Designing a nanobody against a thioredoxin family protein

The target, a thioredoxin family protein: MHNDSIYNDKICDESTYSTYIHQNGMHHNDIKVLRDHIILANPNLGTAENTDKWWLLGTSGCHLCDIAEQIIMQFQAVQPITYKNVDIADFDESLMMAFATTIPVILTPSKRLNYPFSVMDLQQLLT

The starting nanobody, numbered sequentially along its chain: EVQLVESGGGLVQPGGSLTLSCAASGFTVSTHLMAWYRQAPGKKRELVAGIISKGRTFYMDSVKGRFTISRDNAKNSVYLQMNSLRAEDTAVYYCATIYDNYDYDAGEPLLLWGQGTLVTVSS

Folding the sequences together gives this model.
Amino acid sequence: MHNDSIYNDKICDESTYSTYIHQNGMHHNDIKVLRDHIILANPNLGTAENTDKWWLLGTSGCHLCDIAEQIIMQFQAVQPITYKNVDIADFDESLMMAFATTIPVILTPSKRLNYPFSVMDLQQLLT
Amino acid sequence: EVQLVESGGGLVQPGGSLTLSCAASGFTVSTHLMAWYRQAPGKKRELVAGIISKGRTFYMDSVKGRFTISRDNAKNSVYLQMNSLRAEDTAVYYCATIYDNYDYDAGEPLLLWGQGTLVTVSS
Repeated sequence: MHNDSIYNDKICDESTYSTYIHQNGMHHNDIKVLRDHIILANPNLGTAENTDKWWLLGTSGCHLCDIAEQIIMQFQAVQPITYKNVDIADFDESLMMAFATTIPVILTPSKRLNYPFSVMDLQQLLT
Repeated sequence: EVQLVESGGGLVQPGGSLTLSCAASGFTVSTHLMAWYRQAPGKKRELVAGIISKGRTFYMDSVKGRFTISRDNAKNSVYLQMNSLRAEDTAVYYCATIYDNYDYDAGEPLLLWGQGTLVTVSS
């Protein structure tokens, strides 16, 4: 059972941890902790210009990242969102290991969405 | 036509060294994320080390300072230099690339894997 003890290593095993986005305010706190960690490595993401944008996490040589960006651009035609490409090459090693096999990922101030996603899935990020 | 072929595994004593090689054909290693995974008996396959297209490398904590991933773009190959080997490093090691295609049946990015090469660390 997940009890709300957080990103701290109460992690029982790998499969439980990888699916375990905390169910109460802990989901939001985990995203905030993750965002703060990323901002430490890339301070420009913490500015007013970038803090409300969707962050598209990816890297060069990632074909699925290119596809994900095209889907976001299609969504932009009908919804006024903005995004910033964030290269995981700029991350520290703990973040790199966390994302190396899951990019492309969309990270908003409060939500995370891993590829694959459709335009319909992007609509859910606005709610 | 698209293949990854690992080699260099074997039996080695604790504290010893091995170099694993991964020869790629059908695609260019320098434009892809290349990684080494390992799988010990009864355990899930785990990411050991990687090198992204821009050349940045990364390592799991237990191998930092002991293992080095590198690539030779002219030979279209990736290497894993393993030093100071320990019994817990015993596993089948796989070379992999990801992100070229999506496997809709599996619901994940398509991972291309080699056949694996066995590393046994035993006294």

Nothing here is measured: every structure and every effect on binding is a model's prediction.

1. The starting nanobody is our first baseline, and the first substitution is R56S, in CDR2. The arginine hydrogen-bonds to the backbone of target A89 and F91 and rests against target M96. R56S is predicted to leave the nanobody a far weaker binder, and the baseline stays. The variant cannot be placed reliably on the target. Serine is presumably too short to reach those backbone atoms or to cover the methionine.

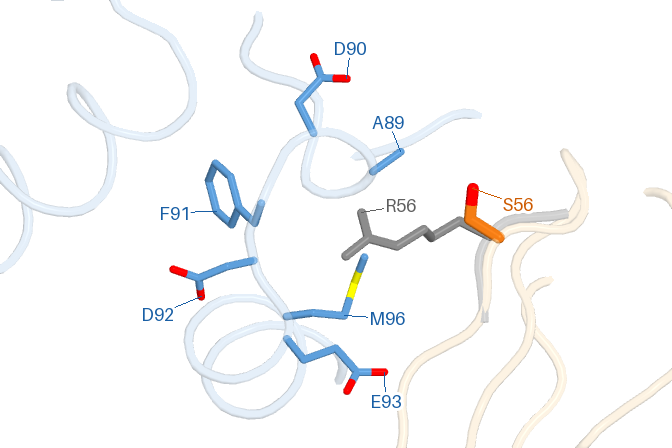
R56S overlaid on the baseline pose, with the old side chain gray, the new one orange and target residues, including A89, F91 and M96, blue. Dashes in these pictures mark polar contacts in a single prediction; the description keeps to bonds found in a majority of the models.

2. L33I alters a CDR1 leucine that only grazes target A100. The predicted verdict is an improved binder, so L33I enters the baseline. The pose shifts, I33 packs against target I103, and framework Y37 gains a hydrogen bond to target T101. Isoleucine has the same size as leucine but branches nearer the backbone, which probably fits this nonpolar patch better.

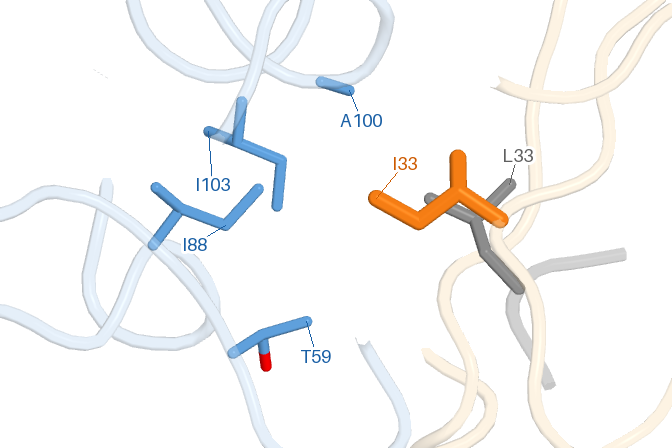
L33I with target T59, I88, A100 and I103.

3. A35H/F58N changes a CDR1 alanine that brushes target T101 and a CDR2 phenylalanine lying against target E93, M96, M97 and A100. The pair is expected to leave the nanobody binding far less tightly, and is dropped. No dependable pose emerges. Asparagine may be too small and polar for the methionine-rich surface, or histidine may crowd the alanine's space; this variant cannot separate the two.

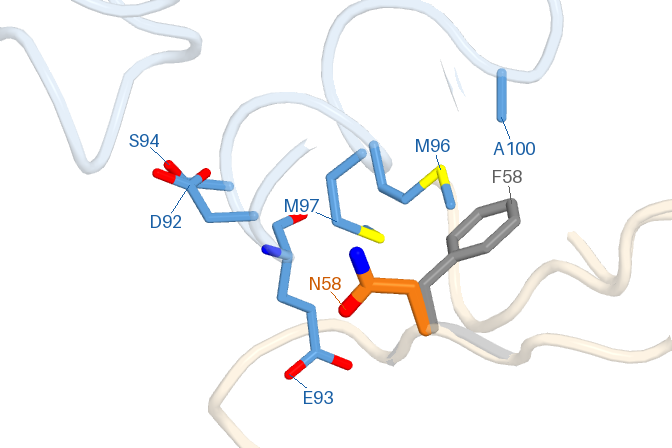
F58N overlaid on the baseline pose, with target E93, M96, M97 and A100.

4. Next comes Y104G, which removes a CDR3 ring resting on target P116. The result is modelled as about as tight a binder as the baseline, which is retained. The pose shifts and G104 makes no lasting contact, suggesting that the contact between ring and proline contributes little.

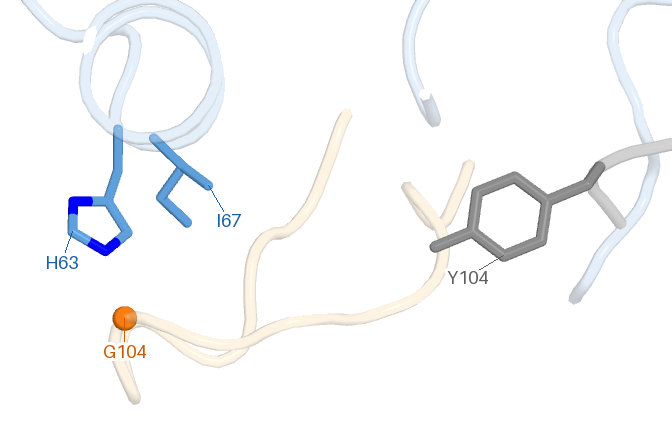
Y104G with target H63 and I67, the baseline overlaid on the new pose.

5. I52L replaces a CDR2 isoleucine that touches target A89 and M96. With leucine present, predicted binding appears essentially unaffected, and the baseline keeps I52. In a shifted pose, L52 still meets A89 but no longer M96. Either branched hydrophobic side chain seems adequate here.

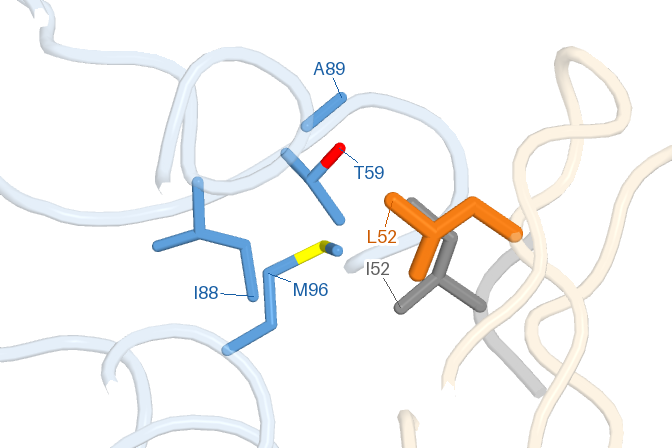
I52L with target T59, I88, A89 and M96.

6. P109H changes a CDR3 proline that has no persistent contact with the target. The prediction marks it as a neutral change, and it is not adopted. Histidine finds no steady partner either, which probably explains why such different chemistry matters so little.

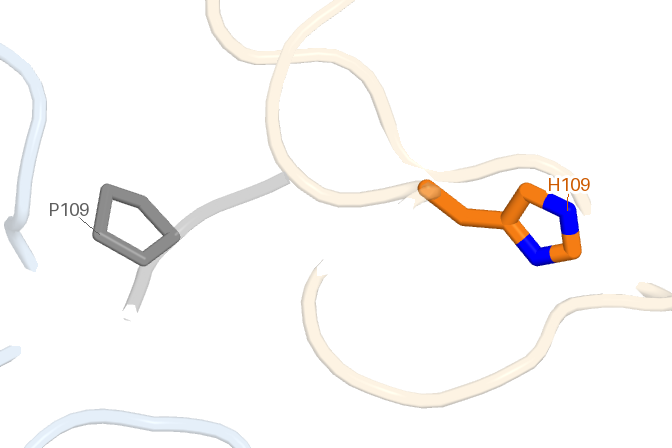
P109H, the baseline overlaid on the new pose, with no target residue close enough to draw.

7. D100T replaces a CDR3 aspartate in glancing contact with target L64. It leaves the nanobody a weaker binder in the prediction, so D100 stays. The pose shifts, T100 packs against L64, and binder S53 gains contact with target G61. These added contacts do not explain the decline, a reminder that more contact need not mean a better design.

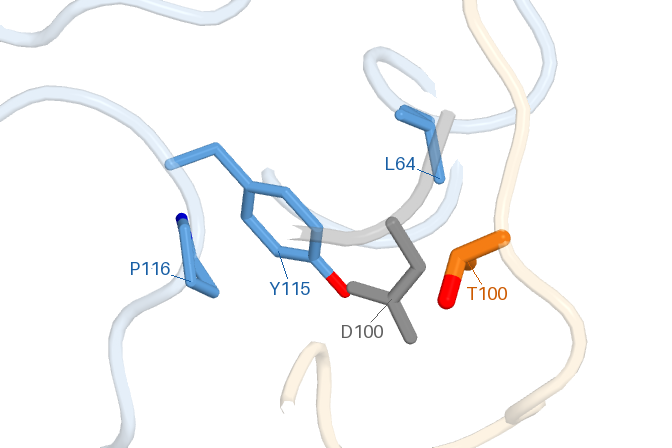
D100T with target L64, Y115 and P116.

8. S53T adds a methyl group to a CDR2 serine that hydrogen-bonds to the backbone of target S60. The computed verdict is an improved binder, and S53T joins L33I in the baseline. Threonine keeps the bond and also packs against target G61 and C62. As the pose shifts, binder T31 forms a backbone-to-backbone hydrogen bond with target H63, and binder L47 and D100 meet target T101 and Y115 respectively. Binder K54 loses its salt bridge to target D87, but the closer fit apparently outweighs that loss.

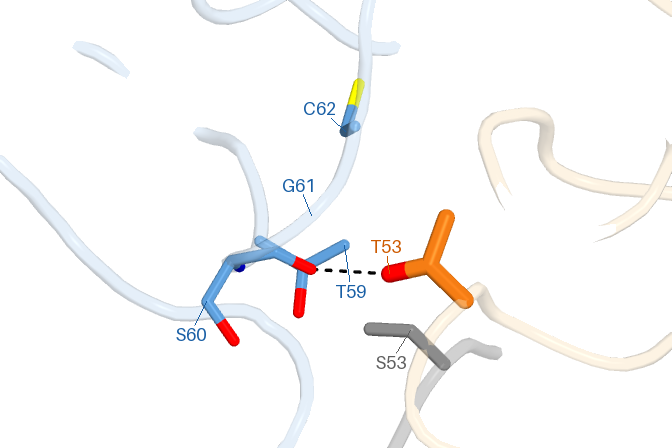
S53T with target T59, S60, G61 and C62.

9. F58Y adds a hydroxyl to the CDR2 ring that covers target E93, M96, M97 and A100. The nanobody is expected to bind less tightly, and F58 is retained. The variant adopts a different pose, with Y58 against target I39, L40, P43 and G46. A plausible reading is that the original, largely nonpolar site accommodates the hydroxyl poorly.

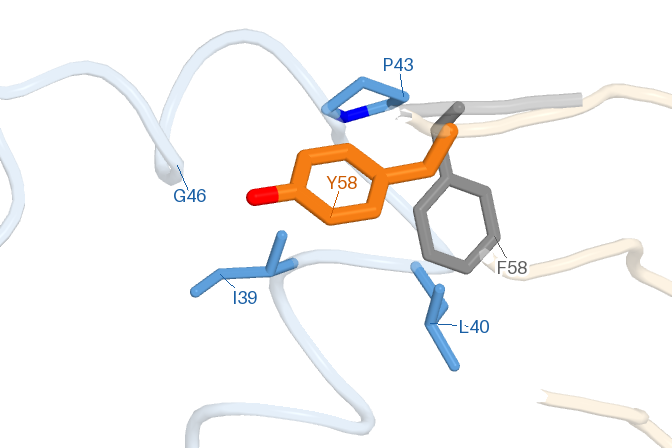
F58Y with target I39, L40, P43 and G46, the baseline overlaid on the new pose.

10. Now consider I98S/N101G, in CDR3. I98 contacts target L64 and T101, while binder N101 has no steady partner. The result is a tighter predicted binder than the baseline, and both substitutions are carried forward. S98 hydrogen-bonds to the backbone of target T101, whereas G101 makes no lasting contact. A small hydroxyl-bearing side chain may suit this target loop better than hydrophobic bulk, although the pair alone cannot assign the credit.

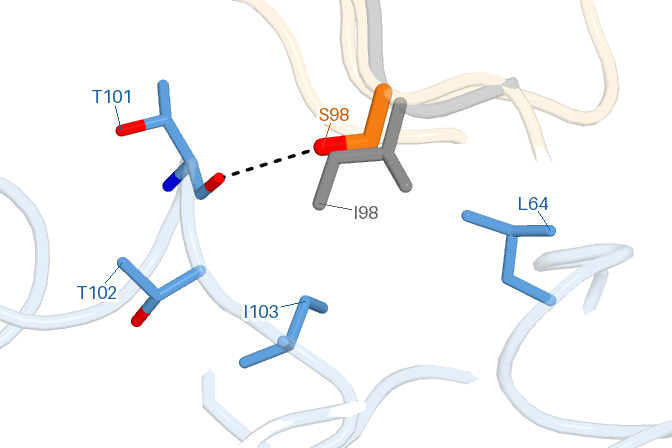
I98S with target L64, T101, T102 and I103.

11. D105Y puts an aromatic ring in place of a CDR3 aspartate with no stable target contact. In its presence, modelled binding appears about the same, and the baseline stands. The pose shifts, but tyrosine also stays unengaged, so this side chain probably faces mostly solvent.

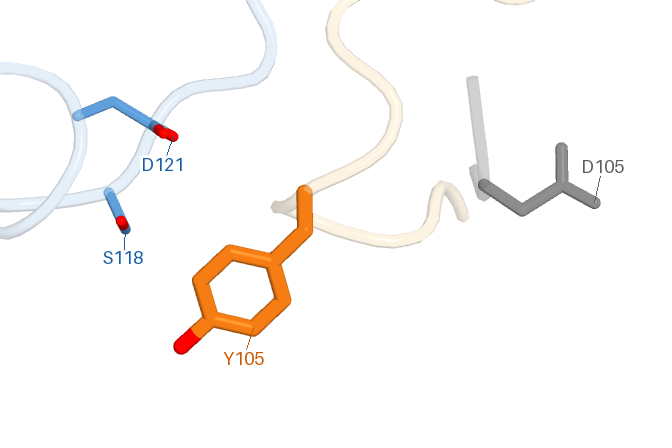
D105Y with target S118 and D121, the baseline overlaid on the new pose.

12. A106P changes the neighbouring CDR3 alanine, also without a steady contact. The prediction marks this variant as a better binder, and it becomes the baseline. P106 rests against target D121, and binder G107 gains backbone-to-backbone hydrogen bonds with target N114 and P116. Proline restricts backbone rotation, so it may hold the loop in a shape that lets the next residue pair with the target.

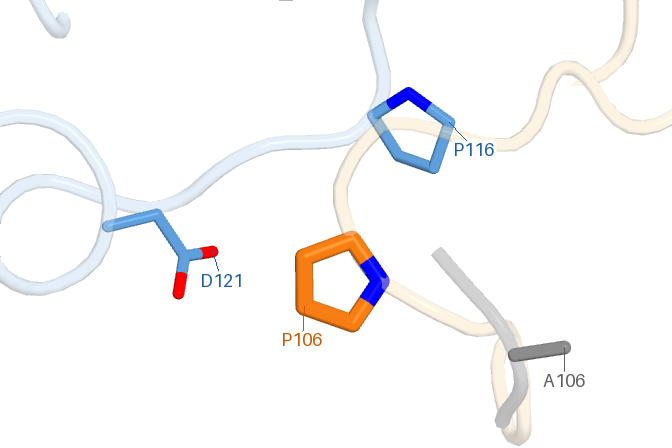
A106P with target P116 and D121, the baseline overlaid on the new pose.

13. D105Y/L111N alters CDR3 residues that now lightly touch target P116 and T101 respectively. The pair leaves the nanobody a weaker predicted binder and is set aside. Neither new side chain holds a contact. In the shifted pose, binder L47 and L110 meet target T101, and binder D100 meets target I67. However, binder Y37 and S98 lose their hydrogen bonds to T101, and Y37 loses its packing there too. The new contacts probably fail to compensate.

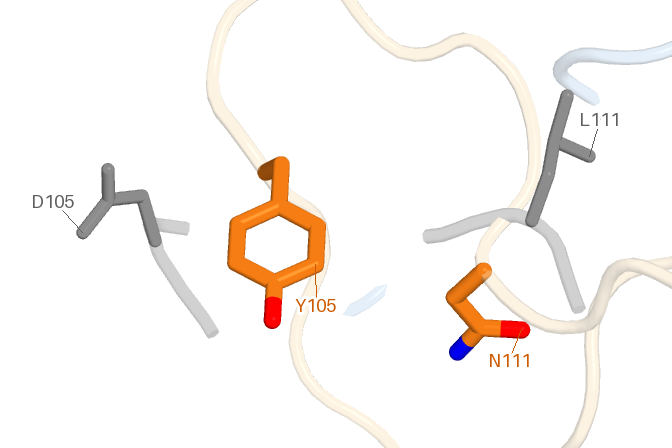
D105Y/L111N, the baseline overlaid on the new pose, with no target residue close enough to draw.

14. Y104G returns on the current baseline, where the tyrosine still lies against target P116. The nanobody is expected to bind about as tightly as before, and Y104 stays. Glycine has no steady contact, and binder D100 stops packing against target Y115. Both lost contacts seem dispensable in this setting.

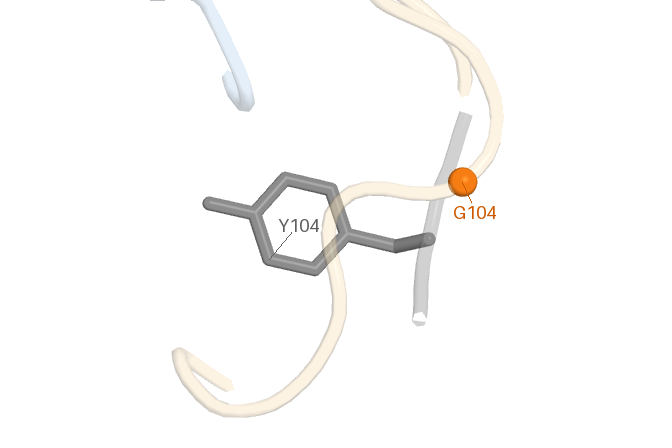
Y104G, the baseline overlaid on the new pose, with no target residue near enough to show.

15. Here we evaluate Y104G/D105Y, where the old tyrosine packs against target P116 and the old aspartate just reaches it. The variant is computed to be about as tight a binder as the baseline and is not adopted. G104 is unengaged, Y105 grazes P116, and binder D100 again loses its packing on target Y115. Binder Y102 now contacts P116 and hydrogen-bonds to target D121, perhaps standing in for the missing ring.

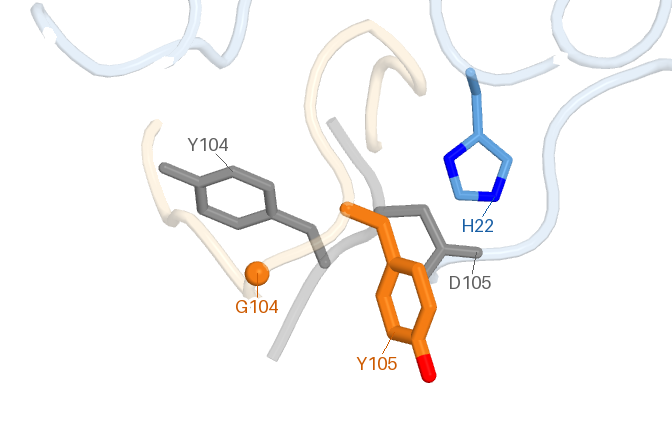
Y104G/D105Y with target H22, the baseline overlaid on the new pose.

16. D105Y is now made alone, replacing the aspartate that brushes target P116. Predicted binding appears unaffected, and the baseline is unchanged. Y105 likewise only brushes P116. Binder Y104 gains packing on target F117 and hydrogen bonds to target D121 and the S118 backbone, without evident benefit. Since D105Y is neutral on this same baseline, the decline in variant 13 probably comes from L111N, alone or in combination with it.

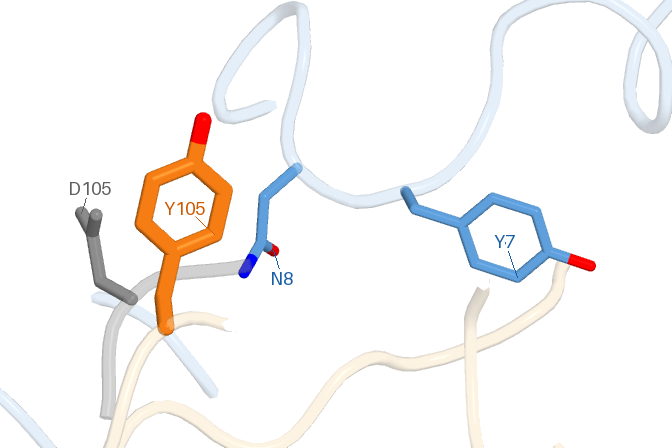
D105Y with target Y7 and N8, the baseline overlaid on the new pose.

17. G101N restores the original asparagine in place of a CDR3 glycine with no lasting target contact. The prediction is a neutral change, and the baseline keeps glycine. Asparagine finds no steady partner either. This reversal suggests that I98S supplies the gain in variant 10, though it is tested with A106P also present.

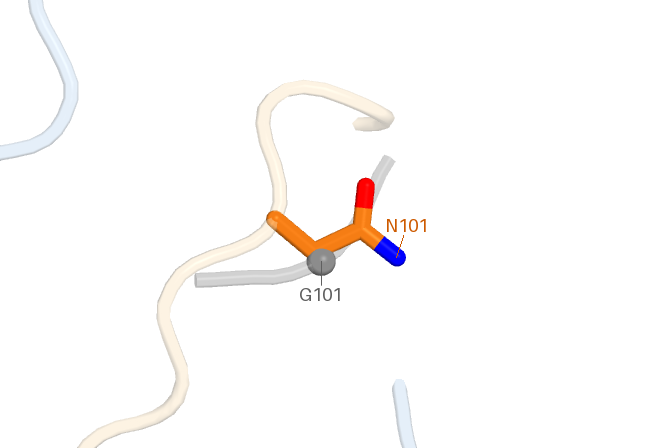
G101N, the baseline overlaid on the new pose, with no target residue near enough to show.

The best design carries L33I/S53T/I98S/N101G/A106P. It is predicted to bind far better than the starting nanobody, and its interface is modelled with confidence.

Its sequence: EVQLVESGGGLVQPGGSLTLSCAASGFTVSTHIMAWYRQAPGKKRELVAGIITKGRTFYMDSVKGRFTISRDNAKNSVYLQMNSLRAEDTAVYYCATSYDGYDYDPGEPLLLWGQGTLVTVSS

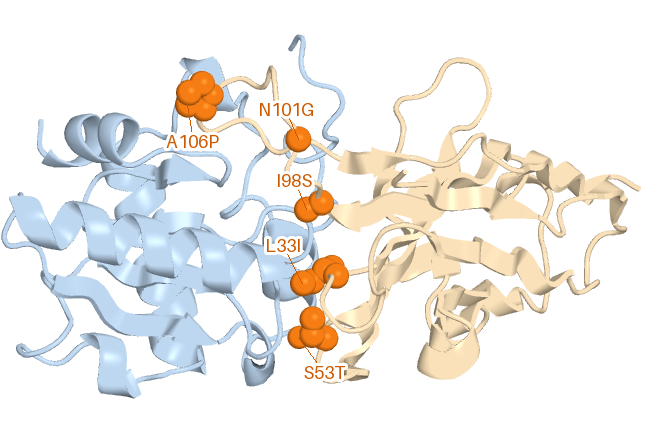
The whole final complex, with the target pale blue, the binder pale orange and the side chains that differ from the start as orange spheres.

What does this target want from a binder? In CDR2, the predictions favor a long hydrogen-bond donor, arginine, at position 56 to reach the backbone of target A89 and F91, and phenylalanine at 58 to cover target M96 and M97. Position 52 accepts isoleucine or leucine. Threonine at 53 combines a hydrogen bond with close packing along the target loop from S60 to C62. In CDR1, isoleucine at 33 suits target I103.

In CDR3, the predictions favor a small polar serine at 98, which joins framework Y37 in hydrogen-bonding to target T101. They also favor aspartate at 100, which hydrogen-bonds to target Y115 in the final model, and proline at 106, which appears to set binder G107 against the target backbone. Binder positions 101, 104 and 105 tolerate the substitutions tried. So does 109, though it is tested only on an early baseline, and its proline contacts target T102 and N114 in the final design.

The predictions argue against shortening binder R56 to serine, adding a hydroxyl to F58 or replacing D100 with threonine. They also disfavor the pair A35H/F58N and, probably, asparagine in place of L111.